# Interface edits in an antibody Fv designed against Drosophila SPT4

The starting design is an antibody Fv that sits mainly against loops of its target, transcription elongation factor SPT4 from Drosophila melanogaster.

Target sequence: MAFDAIPKDLRGLRACLVCSLVKSFDQFETDGCENCEEFLRMKNNKDNVYDHTSNNFDGIIALTTPTDSWVAKWQRLSRFTRGIYAISVSGTLPQSTLRDMKNRGIVYKSRDRSQR

Starting design: VH: EVQLVESGGGLVQPGGSLRLSCAASGFILNFVIINWVRQAPGKGLEWVGEIQIIGDLSTTHYAESVKGRFTISRDDSKNSLYLQMNSLKTEDTAVYYCARESTKASSPGDRNYYEAPWGQGTTVTVSS VL: DIVMTQTPLSLSVTPGQPASISCKSSQSLEDIDGDTALNWVLQKPGQSPQRLIYEASNRDSGVPDRFSGSGSGTDFTLKISRVEAEDVGVYYCMQTLTALTFGQGTKLEIK

Structure prediction before any mutation:
Amino acid sequence: MAFDAIPKDLRGLRACLVCSLVKSFDQFETDGCENCEEFLRMKNNKDNVYDHTSNNFDGIIALTTPTDSWVAKWQRLSRFTRGIYAISVSGTLPQSTLRDMKNRGIVYKSRDRSQR
Amino acid sequence: EVQLVESGGGLVQPGGSLRLSCAASGFILNFVIINWVRQAPGKGLEWVGEIQIIGDLSTTHYAESVKGRFTISRDDSKNSLYLQMNSLKTEDTAVYYCARESTKASSPGDRNYYEAPWGQGTTVTVSS
Amino acid sequence: DIVMTQTPLSLSVTPGQPASISCKSSQSLEDIDGDTALNWVLQKPGQSPQRLIYEASNRDSGVPDRFSGSGSGTDFTLKISRVEAEDVGVYYCMQTLTALTFGQGTKLEIK
């Protein structure tokens, strides 16, 4: 499997708060979030990686073909890059990020599925 | 209960080979880090290698003292790992443990990801 | 590559007295989340190793409260407030920031 978004090390994993993509902190800092970089701007920006990802996530699914999986449709991943995705991500985006996303017409829906 | 059990230890001549097994129960060997650690008689703990498992993919890393001689592999059908030891030396005489490294994330359905069990160990003696 | 150095390597303690074990790492063990990747492991005579303390200061389930871990960065300490006969064994510090490395071990004996 030759996905560039596959985690390279299970130590230090984080999940994107918007799209739930799971990678290491270093991978987010190096490559950004392949799905969200336009507005999350993590590449070369440790603070944005910290603010826009969470280490509190549960459940892992592999997305090899984003457009043909019922799991991808259920998780709202149909247009996303191939990779490993969390089922549930807990964490809070900064208010400034939420405001910027709203101004861009991006609807944020929390991916926290803890059912508590 | 999460558990690891090593087996396959024994007496072997220098230059010989031996395969150790590490069987997991109470969790599935996926999205985990498993370490092999050894302890020579009267000595401290020494890391031998690791395997990181991500679905169908796995990566391995080895201590310099065993690189090229030892290989970690997986057998998903038996929920087990193997440590293949080749070109054994008397210095490889030790009790060998497998141990799960706790993580902050888990496979679906694994609610015990914070646990870090060690097996009971299996003894390898390399001697003429 | 992270070198772990323990002191002392041997410790003989009268029952009821305190014990302290030091562990120093060659580089900071703070991970990107601000957690400390330092564990303490105890190997009692004739037994396999078992984790005692994780993330520098958190006791595992069933570990008596006379055990406490402290420290950050590169300097860590395990303390036993009142040593009991069941505490004999070899104590290892272990880093989990990268591929595991261990201190040399501290053998605790009852005097």

Numbering is sequential along each chain. Heavy-chain Ile33, Gln52 and Ile54 cover the SPT4 loop from Pro7 to Arg11, and heavy-chain Glu50 and Glu101 form salt bridges with that arginine. Heavy-chain Phe31 rests on target Ile60. Light-chain Ile32 meets target Phe25 and Tyr50, while light-chain Asp33 engages target Arg14 and Asn55.

Nothing here is measured: structures are computed, and binding changes express how a prediction model rates each variant's interface. Each step modifies the baseline, the best design so far.

## Step 1: light-chain Asn58Lys and Ala99Thr

Light-chain Asn58, in CDR-L2, has no stable target contact, and Ala99, in CDR-L3, only grazes target Arg11. Together the edits are predicted to boost binding, and both enter the baseline.

Lys58 and Thr99 engage SPT4 no more closely, but the backbone of light-chain Thr98 gains a hydrogen bond to target Arg11. A small loop adjustment may contribute, though neither edit can be credited alone.

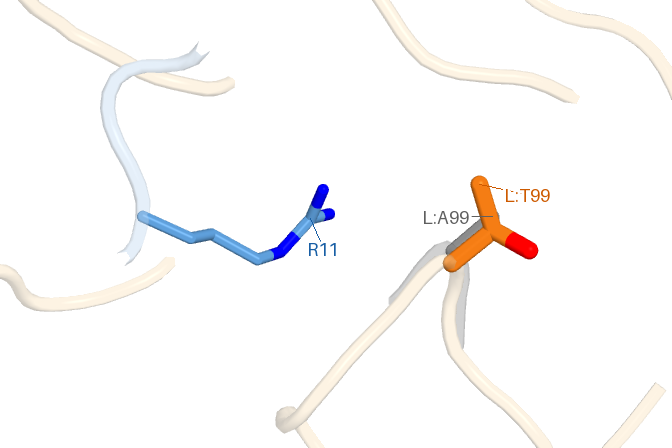
Light-chain Ala99Thr is shown beside target Arg11, with the old side chain gray, the new one orange and the target blue. Dashes in these pictures mark polar contacts in a single prediction; the text goes by what most predictions agree on, which may be fewer bonds.

## Step 2: heavy-chain Glu115Lys and light-chain Leu97Tyr

This step reverses the charge of heavy-chain Glu115, a CDR-H3 residue without a steady target partner, and places an aromatic ring at light-chain Leu97, which brushes target Arg11. Predicted affinity increases slightly, and the pair is kept.

Both positions remain peripheral. Heavy-chain Ser106 gains a backbone-to-backbone hydrogen bond with target Ile60, suggesting an indirect effect on CDR-H3.

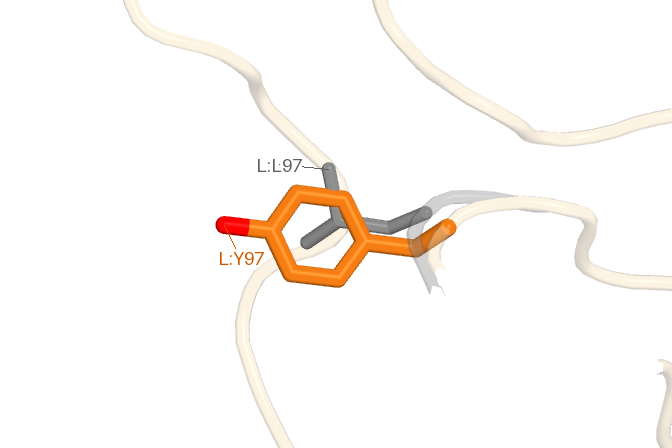
Light-chain Leu97Tyr is shown with no target residue near enough to draw.

## Step 3: light-chain Asp35Asn and Thr99Ala

Light-chain Asp35, in CDR-L1 at the edge of target Asn55, loses its charge, and light-chain Thr99, skimming target Arg11, reverts to alanine. Predicted affinity is essentially unchanged, so the baseline stands.

Both new residues make only marginal contact. The hydrogen bonds gained in steps 1 and 2 disappear, while heavy-chain Tyr113 bonds to target Asp58 and packing grows near the target's N-terminus. These shifts may offset each other.

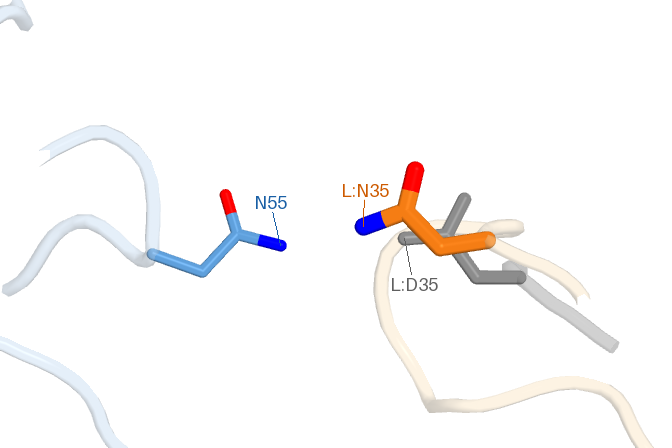
Light-chain Asp35Asn appears next to target Asn55.

## Step 4: heavy-chain Gln52Val and light-chain Ile32Leu

Heavy-chain Gln52, in CDR-H2, hydrogen-bonds to target Asp9 and the backbone of Leu10, while light-chain Ile32 leans on target Phe25. With valine and leucine in their places, predicted affinity decreases sharply, and the edits are dropped.

The Fv can no longer be placed reliably. Valine's side chain cannot supply glutamine's hydrogen bonds, a plausible cause, but leucine's different branching could also matter.

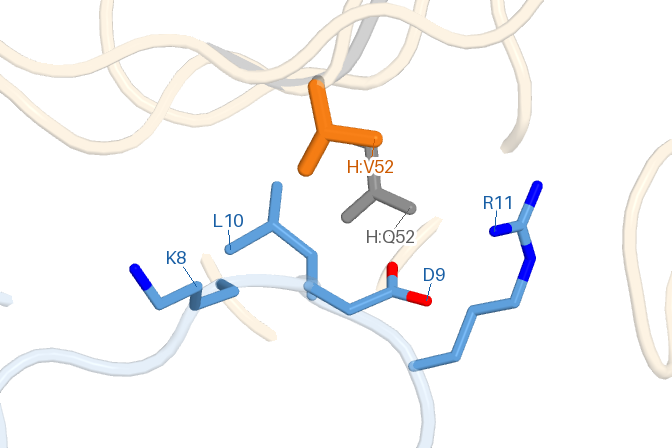
Heavy-chain Gln52Val is drawn with target Lys8, Asp9, Leu10 and Arg11.

## Step 5: heavy-chain Ala105Ile and light-chain Asp33Thr

Heavy-chain Ala105, in CDR-H3, lightly touches target Leu13 and Ile60. Light-chain Asp33 forms a salt bridge with target Arg14 and a hydrogen bond with Asn55. Replacing both is predicted to diminish binding, and the baseline is retained.

Ile105 nestles against target Leu13, Phe57 and Ile60. Thr33 contacts target Gly12 and Arg14 and bonds to Asn55 through its own backbone, but the salt bridge is gone. That loss probably outweighs the added hydrophobic contact.

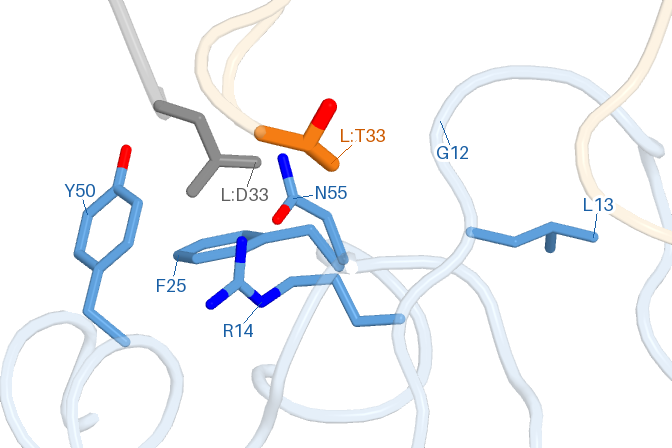
Light-chain Asp33Thr is shown among target residues including Gly12, Arg14 and Asn55.

## Step 6: heavy-chain Ser106Arg and Ser107Pro, light-chain Thr36Val

Heavy-chain Ser106 shares a backbone hydrogen bond with target Ile60, whereas its CDR-H3 neighbor Ser107 and light-chain Thr36 lack persistent contacts. The three edits are predicted to boost binding and are carried forward.

Arg106 preserves the backbone bond, lies against target Gly59 and forms a salt bridge with Asp58. Pro107 grazes target Ile60, and Val36 stays unengaged. The new charge pair is the likeliest contributor, perhaps helped by proline stiffening the loop, although the effects are not separated.

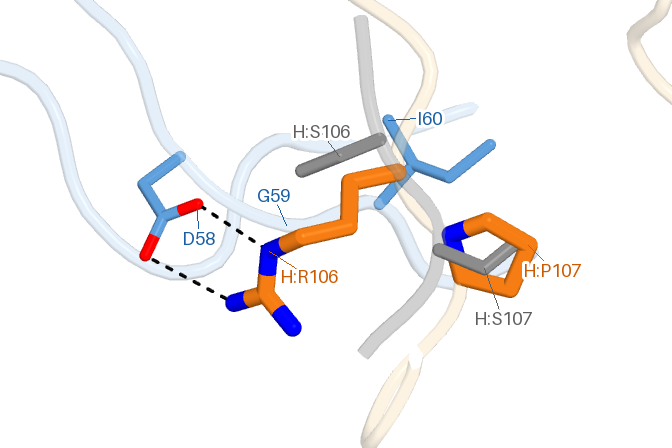
Heavy-chain Ser106Arg and Ser107Pro appear with target Asp58, Gly59 and Ile60.

## Step 7: heavy-chain Ile33Tyr and light-chain Ile32Met

Heavy-chain Ile33, in CDR-H1, sits against target Leu10 and Arg11, and light-chain Ile32 against target Phe25 and Tyr50. Exchanging them for tyrosine and methionine is predicted to diminish binding greatly. Neither edit is kept.

No dependable binding arrangement emerges. Tyrosine may be too bulky beside the target loop, or flexible methionine may fit the aromatic patch poorly. Step 4 also replaces light-chain Ile32, so that position could underlie both losses.

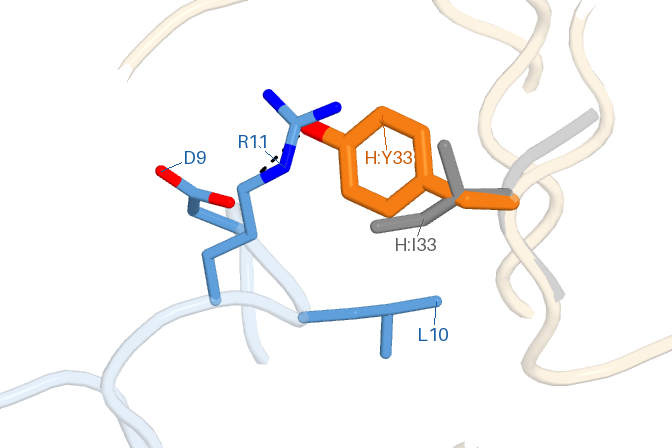
Heavy-chain Ile33Tyr is drawn beside target Asp9, Leu10 and Arg11.

## Step 8: light-chain Leu29Phe and Asp35Tyr

Aromatic rings replace two light-chain CDR-L1 residues: Leu29, which has no regular target contact, and Asp35, which now hydrogen-bonds to target Asn55. Predicted affinity decreases, leaving the baseline in place.

Phe29 finds no partner, and Tyr35 merely brushes target Asn55. Heavy-chain Phe31 also loses contact with target Ile60. The rings may disturb the Fv's seating in addition to costing a hydrogen bond.

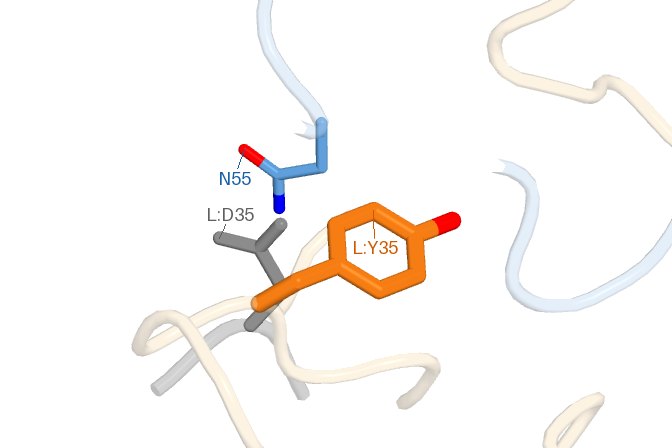
Light-chain Asp35Tyr is shown near target Asn55.

## Step 9: heavy-chain Ile53Leu and Ile54Trp

In heavy-chain CDR-H2, Ile53 skims target Leu10, and Ile54 rests on target Pro7, Lys8 and Leu10. The leucine and tryptophan substitutions are predicted to diminish binding and are discarded.

Trp54 spreads across target Ile6, Pro7, Asp9, Leu10, Leu13 and Ile84. However, heavy-chain Lys104 loses its packing against target Phe57, as does light-chain Ile32 against target Tyr50. The large ring may gain local contact at the expense of fit elsewhere.

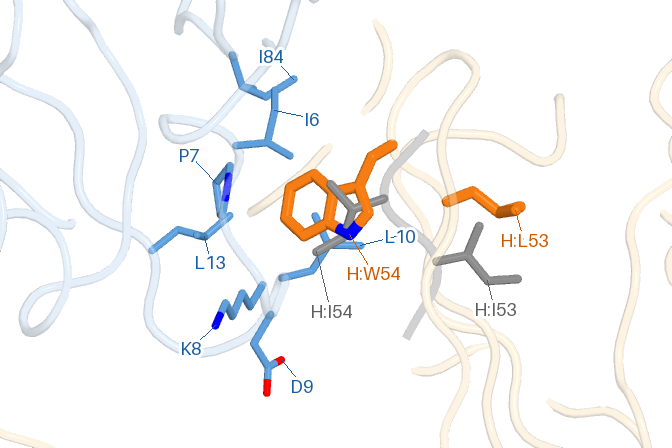
Heavy-chain Ile54Trp and Ile53Leu appear with target Ile6 through Leu10, Leu13 and Ile84.

## Step 10: heavy-chain Arg111Lys and Lys115Glu, light-chain Thr99Val

Heavy-chain Arg111 and Lys115, in CDR-H3, have no lasting target contacts, and light-chain Thr99 only just reaches target Arg11. The edits leave predicted affinity about level and are not adopted.

All three positions stay peripheral. Heavy-chain Arg106 loses its backbone bond to target Ile60 and approaches the like-charged target Arg116, while heavy-chain Tyr113 bonds to target Asp58, possibly compensating.

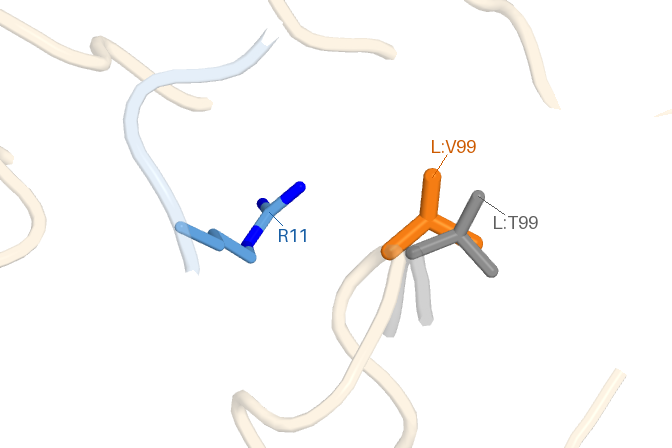
Light-chain Thr99Val is drawn next to target Arg11.

## Step 11: heavy-chain Ser102Thr and Thr103Asn

These polar exchanges in heavy-chain CDR-H3 affect Ser102, which lacks a steady contact, and Thr103, which grazes target Leu10. Little changes in predicted affinity, and the baseline remains.

Thr102 and Asn103 reproduce that sparse contact pattern, which may explain why they are tolerated.

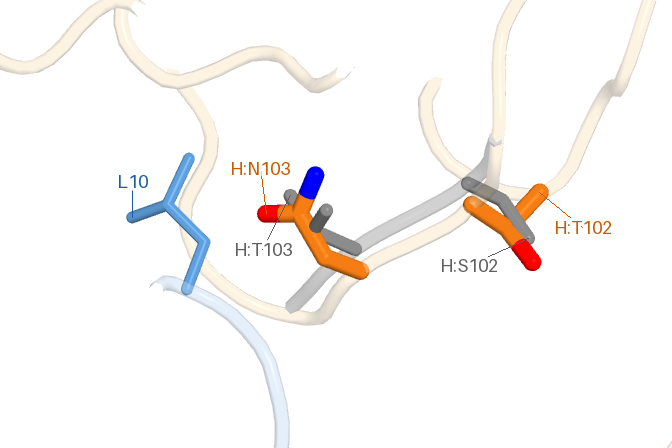
Heavy-chain Thr103Asn and Ser102Thr are shown with target Leu10.

## Step 12: heavy-chain Lys104Leu and light-chain Thr99Asn

Heavy-chain Lys104 lies along target Phe57 and hydrogen-bonds to the backbone of Asn55, while light-chain Thr99 brushes target Arg11. After both are replaced, predicted affinity decreases, and the variant is set aside.

Leu104 contacts target Leu10 and Leu13 instead, and Asn99 stays marginal. Lysine probably suits this site because it combines a nonpolar stem with a hydrogen-bonding tip, which leucine lacks.

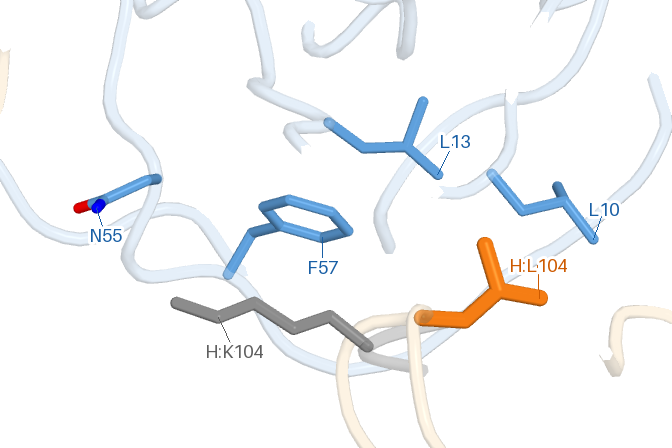
Heavy-chain Lys104Leu appears among target Leu10, Leu13, Asn55 and Phe57.

## Step 13: heavy-chain Asp56Glu and Arg111Asp

Heavy-chain Asp56, in CDR-H2, faintly contacts target Met1 and Ala2 and is lengthened. Heavy-chain Arg111, without a stable partner, has its charge reversed. Predicted affinity increases, and both edits join the baseline.

Glu56 only grazes target Met1, and Asp111 remains unengaged, so the contacts do not explain the gain. Longer-range attraction to the target's basic residues is one possibility.

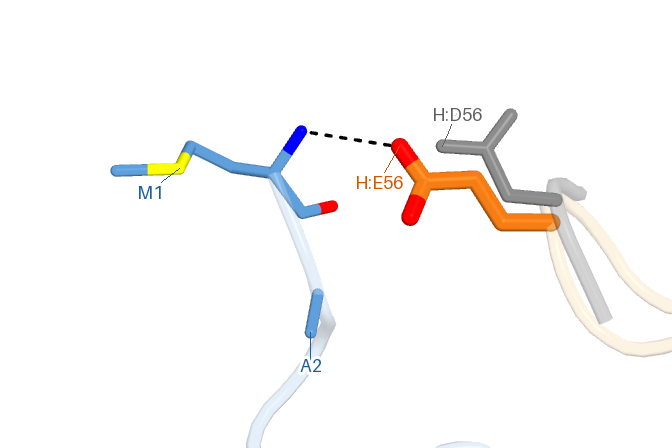
Heavy-chain Asp56Glu is drawn with target Met1 and Ala2.

## Step 14: heavy-chain Glu50Asp and Pro108Ile

Heavy-chain Glu50, in CDR-H2, forms a salt bridge with target Arg11, and heavy-chain Pro108, in CDR-H3, lightly meets target Ile60. Editing both is predicted to diminish binding, so the baseline holds.

Ile108 contacts target Gly59, Ile61 and Ile87 and shares a backbone bond with Ile60. Asp50, however, loses the salt bridge, and heavy-chain Lys104 releases target Asn55 and Phe57. Aspartate keeps the charge but, one methylene shorter, apparently lacks the reach.

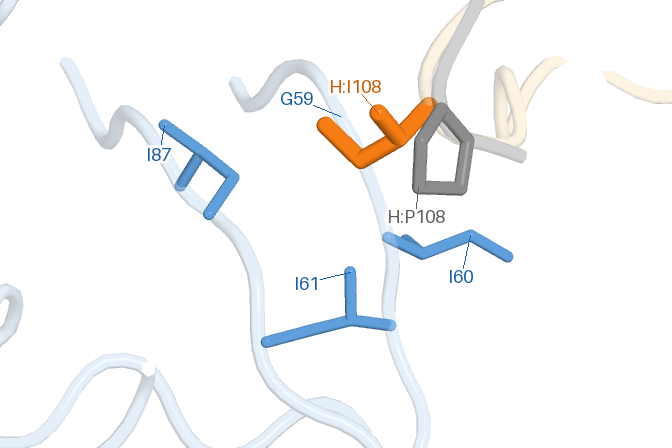
Heavy-chain Pro108Ile is shown beside target Gly59, Ile60, Ile61 and Ile87.

## The final design

The best design is the step 13 variant. It carries heavy-chain Asp56Glu, Ser106Arg, Ser107Pro, Arg111Asp and Glu115Lys, with light-chain Thr36Val, Asn58Lys, Leu97Tyr and Ala99Thr. Its predicted affinity is far above that of the starting design, and its interface is modelled with moderate confidence.

Final sequence: VH: EVQLVESGGGLVQPGGSLRLSCAASGFILNFVIINWVRQAPGKGLEWVGEIQIIGELSTTHYAESVKGRFTISRDDSKNSLYLQMNSLKTEDTAVYYCARESTKARPPGDDNYYKAPWGQGTTVTVSS VL: DIVMTQTPLSLSVTPGQPASISCKSSQSLEDIDGDVALNWVLQKPGQSPQRLIYEASKRDSGVPDRFSGSGSGTDFTLKISRVEAEDVGVYYCMQTYTTLTFGQGTKLEIK

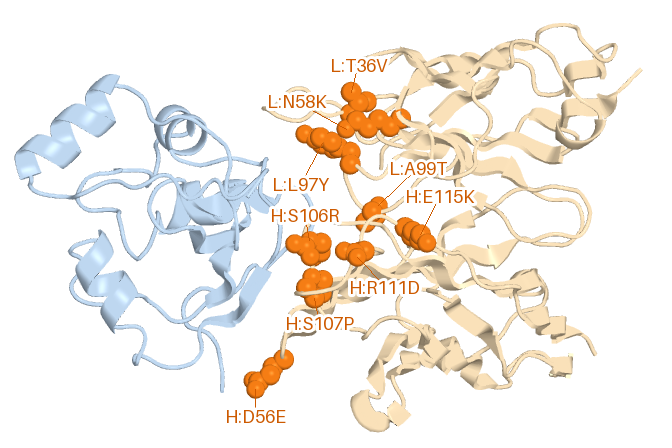
The final complex is shown with SPT4 pale blue, the Fv pale orange and side chains that differ from the start as orange spheres.

## What SPT4 wants from a binder

The predictions favor complementary charges with sufficient reach: glutamates at heavy-chain 50 and 101 for target Arg11, aspartate at light-chain 33 for target Arg14, and arginine at heavy-chain 106 for target Asp58. They also favor hydrogen-bonding side chains, with heavy-chain Gln52 at target Asp9 and Leu10, and heavy-chain Lys104 and light-chain Asp35 at target Asn55.

The preferred hydrophobic residues are mostly moderate in size. Isoleucines at heavy-chain 33 and 54 fit the loop around target Leu10, and light-chain Ile32 fits target Phe25 and Tyr50. Heavy-chain Phe31 covers target Ile60 and Ile84.

Because the edits come in groups, these individual preferences are inferences. Overall, the predictions disfavor aromatic bulk at heavy-chain 33 and 54 or light-chain 35, replacing light-chain Ile32, and trading a salt bridge or side-chain hydrogen bond for more hydrophobic contact.